Target: dUTP diphosphatase from Halorhodospira (the sequence may be a single domain of it). The binder is a nanobody, numbered straight along the chain.

Target sequence: MLDPYGSCLVQHIILDPRLREERYKMRRASAQAAGIDVRACIDEPLTLRPGAKELVPLGVALNIDDAWACALLMPRSGLAHKHGLTLSNSVGLIDSDYQGQVFASVYHTGCPDREYTIEPMERIGQLVFAPVFRVDLVEVTEFAPSERGEGGFGSSGAA
Starting nanobody: QVKLEESGGGLVQAGGSLRLSCAASGSDVDFAVMGWFRQAPGKEREFVADIVLGSGRTYYADSVKGRFTIYRDNYKNTVYLQMNSLKPEDTAVYYCNAIDDDLRSSYWGQGTQVTVSS

The two are predicted to dock like this:
């Protein structure tokens, strides 16, 4: 029970009209899936050799508009494990005020050592929406002791 | 401060051509993607074309494919939109858009009016 109101509304703009087709609509793979699938909104197949990276448009822009939330662009585990296709930045952090088109920086890890071809509208990632804390850092010179540590940072505290 | 300055808009007869330019200036911000959107009165802003500056890959809306060509200047942060075979439905304000190379910020120009008379 993480949201007492049920769901969070996020505005999105469809930039590639193929995403309005039933077969390509952005959706969760199942009722309990954490991620919403995103697709390579390209016109022609895109081949990546081992070690290559490419910016791939996802055909959508978001407006999360809630400083307590962000979106995370995640790779697909099957593509990464079987074909070495992941994201060059590991996870794309999408701030709640970013309203530009979402791009995936896809990366071929080189394992396996053979090229992979991304087809137009292939699912290449997923969006996970997550709450974030607004943190104000407070500088200190030492910490109180904790069960995991034998003491805090700083001079001995013997003073 | 980053500025995106569009130019090249104007009035043209149907079937004619225009070339829009977008020059980036201000700060030393590197861009990963530059592109064009348009908005006609009473309508939503719509995507027209993108170019990925590192690879040169281009992407187009279906409504302009084959008629419009986006390309970059090899030596400057300037992109162009060559618009051929213009139709009255291409009438809109055209906005330049740029995305920084960290993919964290998006910038917009002030817009340039394109009017296609029948």
């Amino acid at each position: 029970m993480l949201d007492p109101y049920g769901s969070c509304l996020v505005q999105h703009i469809i930039l590639d009209p193929r995403l309005r087709e039933e077969r390509y609509k952005m959706r969760r793979a199942s009722a309990q899936a954490a991620g919403i699938d995103v697709r390579a909104c390209i016109d022609e197949p895109l081949t990546l050799r081992p070690g290559a990276k490419e910016l791939v448009p996802l055909g959508v822009a978001l407006n999360i508009d809630d400083a307590w939330a962000c979106a995370l662009l995640m790779p697909r585990s099957g593509l990464a494990h079987k074909h070495g296709l992941t994201l060059s930045n590991s996870v794309g952090l999408i701030d709640s005020d970013y309203q530009g088109q979402v791009f995936a920086s896809v990366y071929h890890t080189g394992c396996p050592d053979r090229e992979y071809t991304i087809e137009p509208m292939e699912r290449i990632g997923q969006l996970v929406f997550a709450p974030v804390f607004r943190v104000d850092l407070v500088e200190v010179t030492e910490f109180a002791p904790s069960e995991r540590g034998e003491g805090g940072f700083g001079s001995s505290g013997a003073a | 401060q980053v500025k995106l300055e569009e130019s090249g808009g104007g009035l043209v007869q149907a079937g004619g051509s225009l070339r829009l330019s977008c020059a980036a200036s201000g700060s030393d911000v590197d861009f990963a993607v530059m592109g064009w959107f348009r908005q006609a009165p009473g309508k939503e802003r719509e995507f027209v074309a993108d170019i990925v500056l590192g690879s040169g890959r281009t992407y187009y809306a279906d409504s302009v494919k084959g008629r419009f060509t986006i390309y970059r200047d090899n030596y400057k942060n300037t992109v162009y939109l060559q618009m051929n075979s213009l139709k009255p439905e291409d009438t809109a304000v055209y906005y330049c858009n740029a995305i920084d190379d960290d993919l964290r910020s998006s910038y917009w120009g002030q817009g340039t009016q394109v009017t296609v008379s029948s």

Every structure and binding effect below was computed, not measured, and would need experiments to confirm it.

Mutant 1: V52I, Y59W, L103V, S106T

The V52I, Y59W, L103V, S106T change was predicted to hurt binding, by a wide margin. In the parent sequence, V52 and L103, from CDR2 and CDR3, both sat against the target's L55. Y59 in CDR2 covered I42 and P57, and S106 in CDR3 rested on Y98. With all four replaced, the model gave no trustworthy bound arrangement, so there are no new contacts to compare. Four replacements at once also hide which one did the damage. The parent sequence stayed as it was.

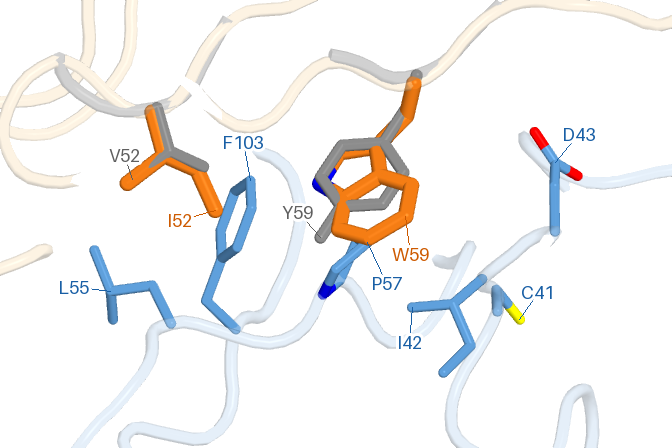
V52I and Y59W near the target's I42, L55, P57 and F103, with the old side chains gray, the new ones orange and the target's residues blue. Here and below, any dashes link polar atoms that lie close in one sampled model; the discussion ignores those that don't recur across predictions.

Mutant 2: D50E

After D50E, the binder was predicted to hold on to the target more tightly than the parent sequence did. D50 in CDR2 hydrogen-bonded to the target's Q101, in a loop. E50 kept that bond and also lay against F103, on a neighboring strand. F47, in the framework, lost its contact with L15. A likely reason for the gain is that glutamate carries the same charge on a longer chain, so it can touch F103 without giving up Q101. E50 went into the parent sequence.

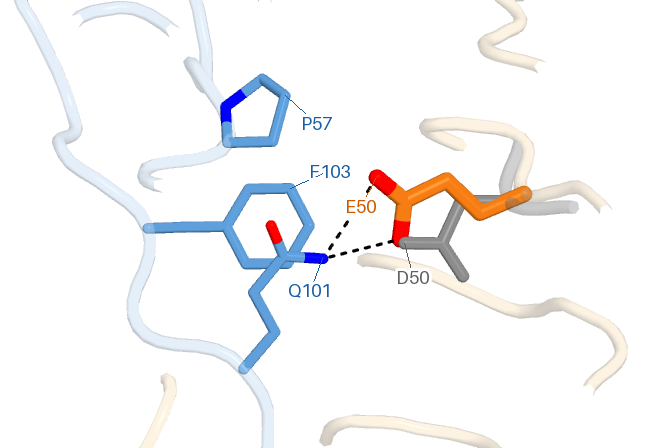
D50E beside the target's P57, Q101 and F103.

Mutant 3: I99F, S105V

Variant I99F, S105V -> predicted affinity loss, a large one. I99 in CDR3 had been packed between the target's Y98 and F103, while S105 only grazed Y98. The model could not settle on a believable complex for the double mutant. Phenylalanine is bulkier than isoleucine and may not fit there, but S105V changed too, so the blame can't be assigned. Neither replacement was kept.

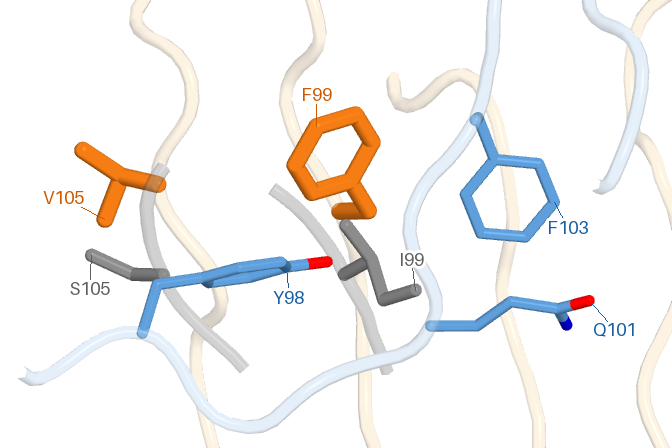
I99F and S105V near the target's Y98, Q101 and F103.

Mutant 4: I99P

The I99P change was predicted to hurt binding badly. This one was a single replacement, so the loss belongs to position 99. Isoleucine had been filling the space beside the target's Y98 and F103, and with proline no reliable placement of the binder came out. Proline has a smaller side chain and stiffens the backbone, and either could plausibly upset a CDR3 loop that has to present a greasy residue here. I99 stayed.

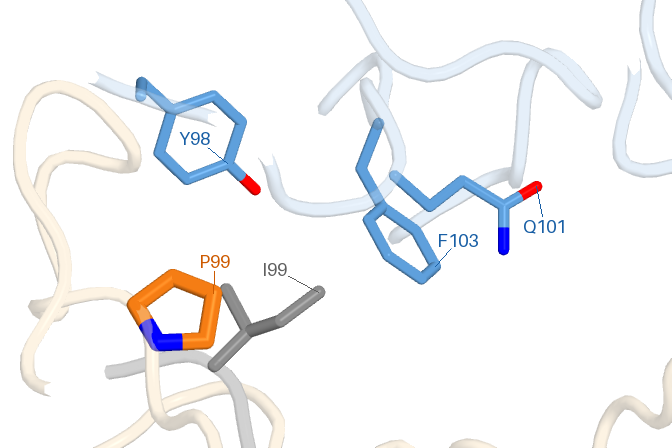
I99P near the target's Y98, Q101 and F103.

Mutant 5: Y59R, L103S

After Y59R and L103S, the binder was predicted to hold on to the target far more loosely than the parent sequence did. Y59 had been lying on the target's I42 and P57, and L103 on L55, all greasy contacts. The replacements put a charged side chain at one site and a small polar one at the other, and the predicted complex was no longer dependable. Losing nonpolar surface at two sites is a reasonable explanation, though the pair can't be split. The parent sequence was unchanged.

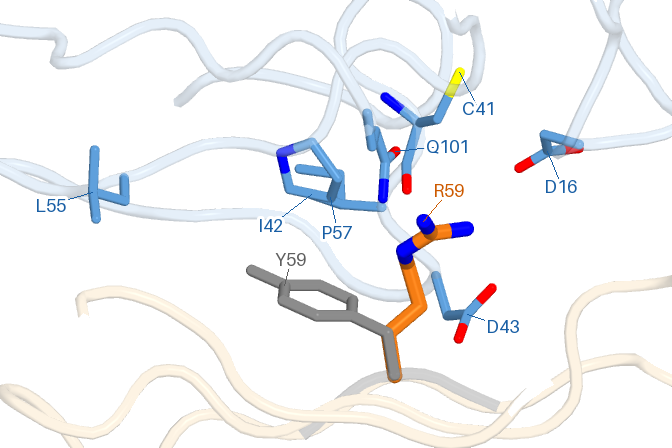
Y59R laid onto the earlier design's pose, near the target's I42, P57 and Q101.

Mutant 6: V52I, Y59M

Variant V52I, Y59M -> predicted affinity gain. I52 kept V52's contact with the target's L55 and added F103. M59 held the same two neighbors Y59 had, I42 and P57. Nearby, R57 of the binder swapped its salt bridge with the target's E54 for a hydrogen bond to the backbone of E44. Isoleucine is one carbon larger than valine, which may be how it reached F103. Still, the two replacements came together and the gain can't be divided between them. Both were carried forward.

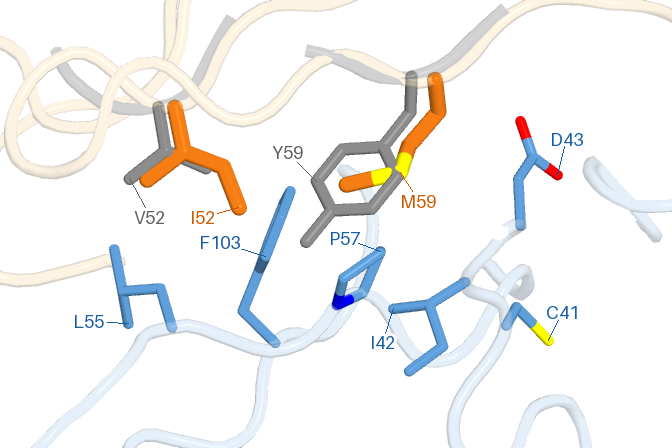
V52I and Y59M near the target's I42, L55, P57 and F103.

Mutant 7: I99L

The I99L change was predicted to hurt binding, and by a lot. The contacts don't show why. L99 still touched the target's F103 and picked up Y98 as well, and the only listed loss was M59's contact with P57. Leucine and isoleucine are equally greasy but branch differently, so the shape of the fit may matter here more than the number of neighbors. The parent sequence kept I99.

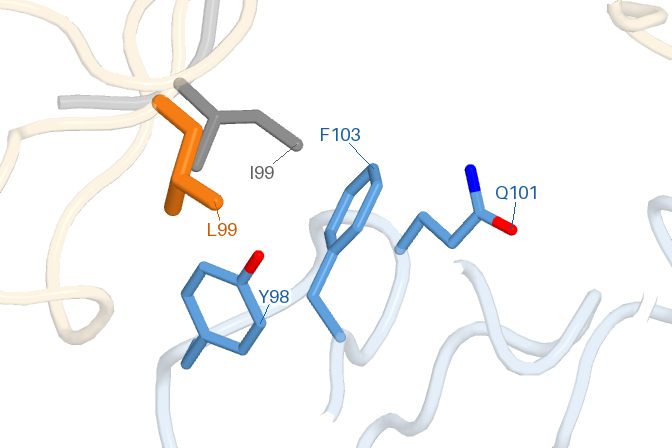
I99L near the target's Y98, Q101 and F103.

Mutant 8: S55K, T58V, S105D, S106Y

After S55K, T58V, S105D and S106Y, the binder was predicted to hold on more loosely than the parent sequence did. On paper it gained contacts. K55 formed a salt bridge with the target's E54 and a hydrogen bond to the backbone of K53, and Y106 spread over Y98, Q99 and G100, with a hydrogen bond to Q99. D105 still only brushed Y98, and V58 touched nothing steadily. Meanwhile I52 lost F103 and R57 lost its bond to E44's backbone. Perhaps the new edge contacts came at the expense of the center. None of the four was kept.

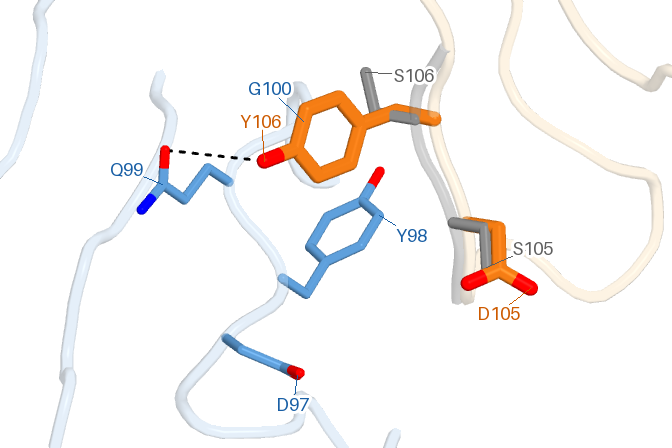
S105D and S106Y near the target's D97, Y98, Q99 and G100.

Mutant 9: E50D, I99L, D100G, S106G

Variant E50D, I99L, D100G, S106G -> predicted affinity gain. The whole binder shifted on the target. D50 kept the hydrogen bond to Q101 but gave up F103, and L99 now sat on Y98 instead of F103. Position 100 had no steady contact before or after, and G106 just skimmed Y98. Elsewhere, F47 met L15, R104 met L93 and W108 met Q99, while F37 lost L15 and R57 lost L46 and the backbone of E44. The two glycines may have given CDR3 the freedom to resettle, but no single replacement can take the credit. All four joined the parent sequence, including the return to D50 and the same I99L that fared badly alone.

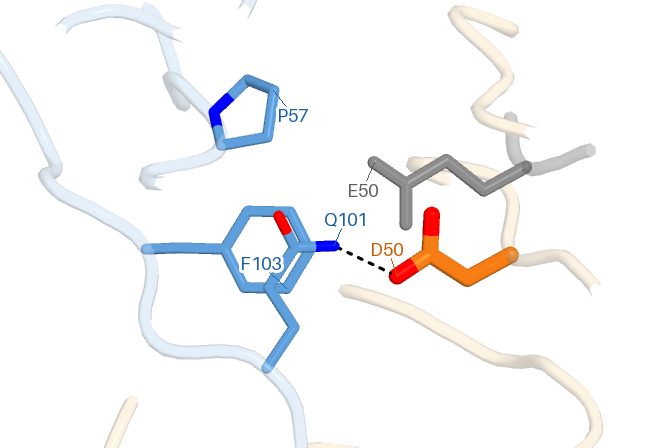
E50D near the target's P57, Q101 and F103.

Mutant 10: I52L

The I52L change was predicted to hurt binding severely. I52 in CDR2 had been touching both L55 and F103 on the target's strands, and L52 kept only L55. The two side chains have the same atoms in a different arrangement, so the likely problem is shape, with leucine's branch sitting too far out to cover both neighbors. I52 stayed.

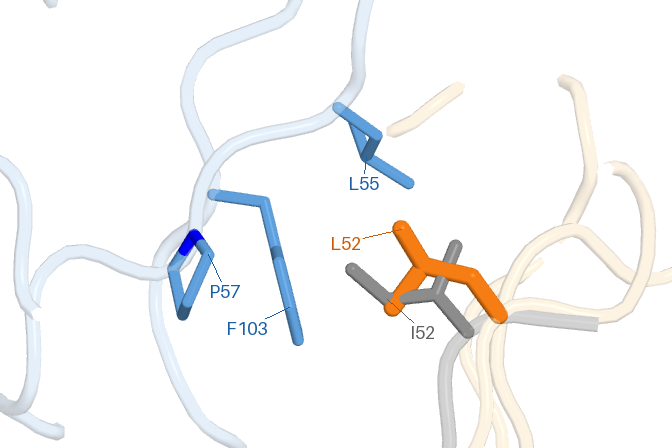
I52L near the target's L55, P57 and F103.

Mutant 11: V33A

After V33A, the binder was predicted to hold on to the target about as tightly as the parent sequence did. V33 in CDR1 rested on the target's F103, and the smaller A33 still did. L103 lost its contact with L55, yet the prediction hardly moved. It seems a small nonpolar residue is enough at 33. With no clear gain, V33 remained.

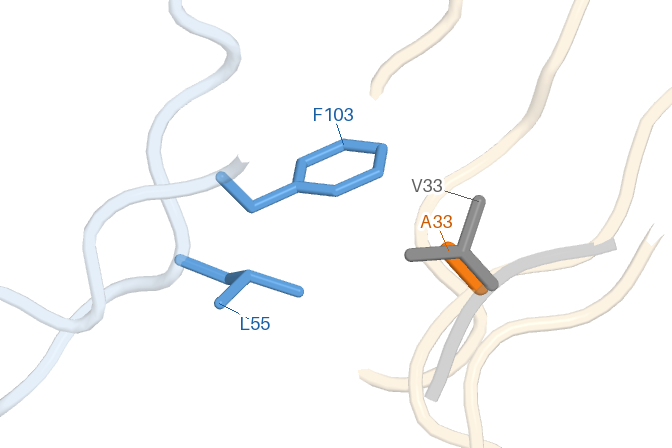
V33A near the target's L55 and F103.

Mutant 12: V33F, N97L, R104K, G106V

Variant V33F, N97L, R104K, G106V -> predicted affinity loss, a large one. Each new residue looked acceptable by itself. F33 still touched the target's F103, L97 stayed near G100, K104 kept the salt bridge with D95 but not the contact with L93, and V106 gained Y98. The losses were next door: L99 came off Y98, L103 off L55 and W108 off Q99, against one gain, M59 on L15. The added bulk may have pushed CDR3 out of place, though the four can't be told apart. All were dropped.

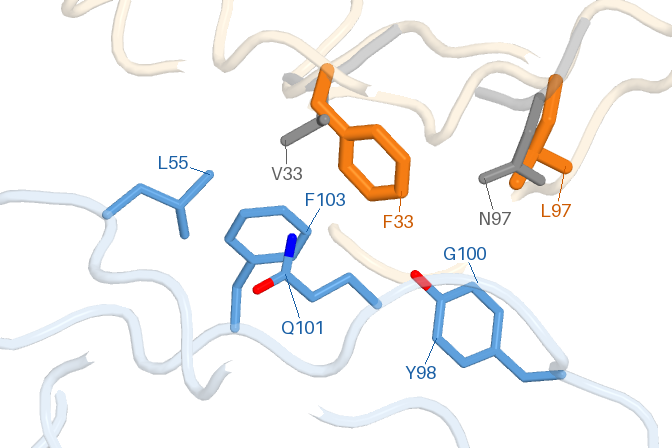
V33F and N97L near the target's L55, Y98, G100 and F103.

Mutant 13: A32G, R104T

The A32G, R104T change was predicted to hurt binding. R104 in CDR3 had paired with the target's D95 through a salt bridge while lying along L93. T104 is short and uncharged, and only just reached either one. G32, like A32, stayed at the fringe of L55, and L103 gained S105. Losing the charge pair is the likeliest cause, but A32G was there too. The parent sequence kept A32 and R104.

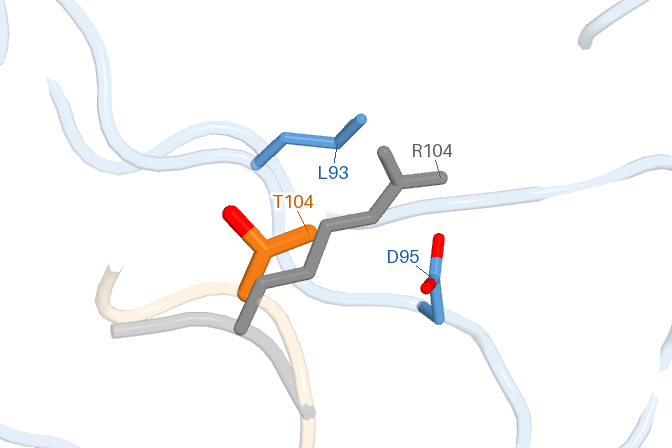
R104T near the target's L93 and D95.

Mutant 14: N97Q

After N97Q, the binder was predicted to hold on about as tightly as the parent sequence did. N97 in CDR3 sat at the margin of the target's G100. Q97, one carbon longer and just as polar, hovered near G100 and Y98 without settling on either, and M59 gained G59. Little contact at 97 before or after fits the flat result. N97 was retained.

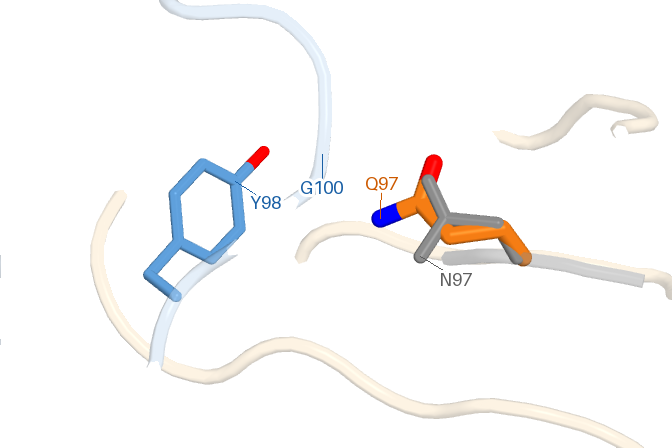
N97Q near the target's Y98 and G100.

Mutant 15: L99Y

Variant L99Y -> predicted affinity loss, again large. Y99 still packed against the target's Y98. M59 even gained L15 and D16, and the binder's D62 formed a salt bridge with R20. The only listed loss was W108's contact with Q99. The contact list therefore doesn't account for the drop, although tyrosine's size may strain the fit around it. L99 stayed.

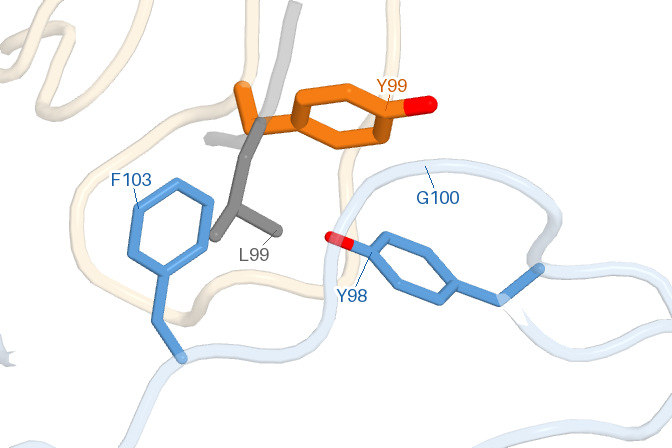
L99Y near the target's Y98, G100 and F103.

Mutant 16: M59I

The M59I change was predicted to hurt binding. M59 in CDR2 had reached the target's C41, P57 and Q101. I59 held on to P57 and found F103, but lost the other two. D50 also gained F103, and K65 gained a salt bridge with D43, without rescuing the prediction. Isoleucine is shorter and stiffer than methionine, which probably limits its reach. M59 stayed.

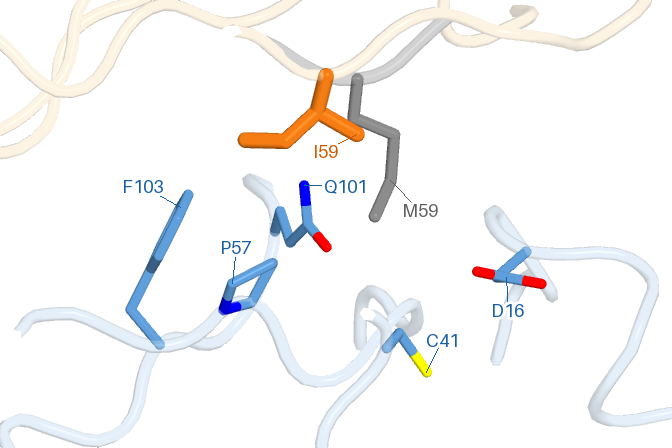
M59I near the target's C41, P57, Q101 and F103.

Where it ended up

The overall best was the parent sequence set by mutant 9, predicted to bind far better than the starting nanobody, with moderate confidence in its modelled interface. It differs from the start by V52I, Y59M, I99L, D100G and S106G.

Final sequence: QVKLEESGGGLVQAGGSLRLSCAASGSDVDFAVMGWFRQAPGKEREFVADIILGSGRTMYADSVKGRFTIYRDNYKNTVYLQMNSLKPEDTAVYYCNALGDDLRSGYWGQGTQVTVSS

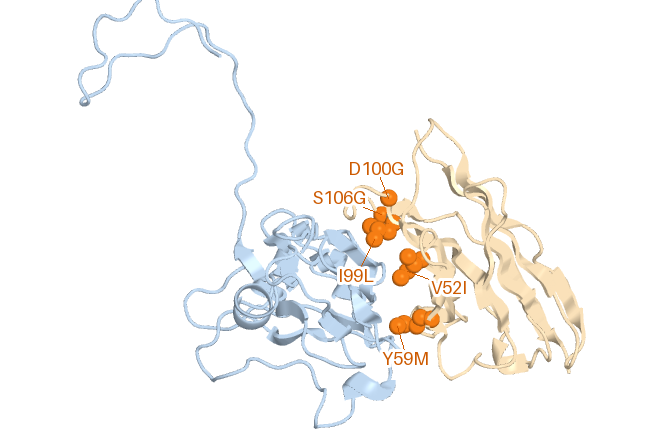
The whole final complex, with the target pale blue, the binder pale orange and the side chains that differ from the start shown as orange spheres.

What this target wants from a binder

The predictions favor a greasy center with polar anchors around it. The target offers L55, P57 and F103 on its strands, with Y98 and Q101 in a nearby loop.

Position 52 wants isoleucine, which spans L55 and F103; leucine there was predicted to be much worse. Position 59 favors a long, flexible, nonpolar side chain. Methionine came in alongside V52I, but isoleucine lost ground when tested alone. Tryptophan and arginine also failed there, though only in combinations.

Position 99 is the touchiest. Proline and tyrosine were each predicted to be much worse alone. Leucine did badly in one setting and was part of a gain in another, so its value depends on the residues around it. At 33, valine or alanine will do, and phenylalanine appeared only in a losing group.

For polar anchors, keep an acid at 50 to bond with Q101. Glutamate helped early on, and aspartate returned within a winning group, so the choice between them is open. Keep arginine at 104 for D95 and L93; lysine and threonine both appeared in losing mutants, each with other replacements. L103, on L55, is probably best left alone, since valine and serine turned up only in failed combinations.

Position 97 tolerates asparagine or glutamine. Glycine at 106 was part of a gain, while threonine, tyrosine and valine came with losses, so small looks safer there, without proof. Above all, avoid adding bulk or edge contacts that disturb the center: several mutants gained contacts and were still predicted to bind worse.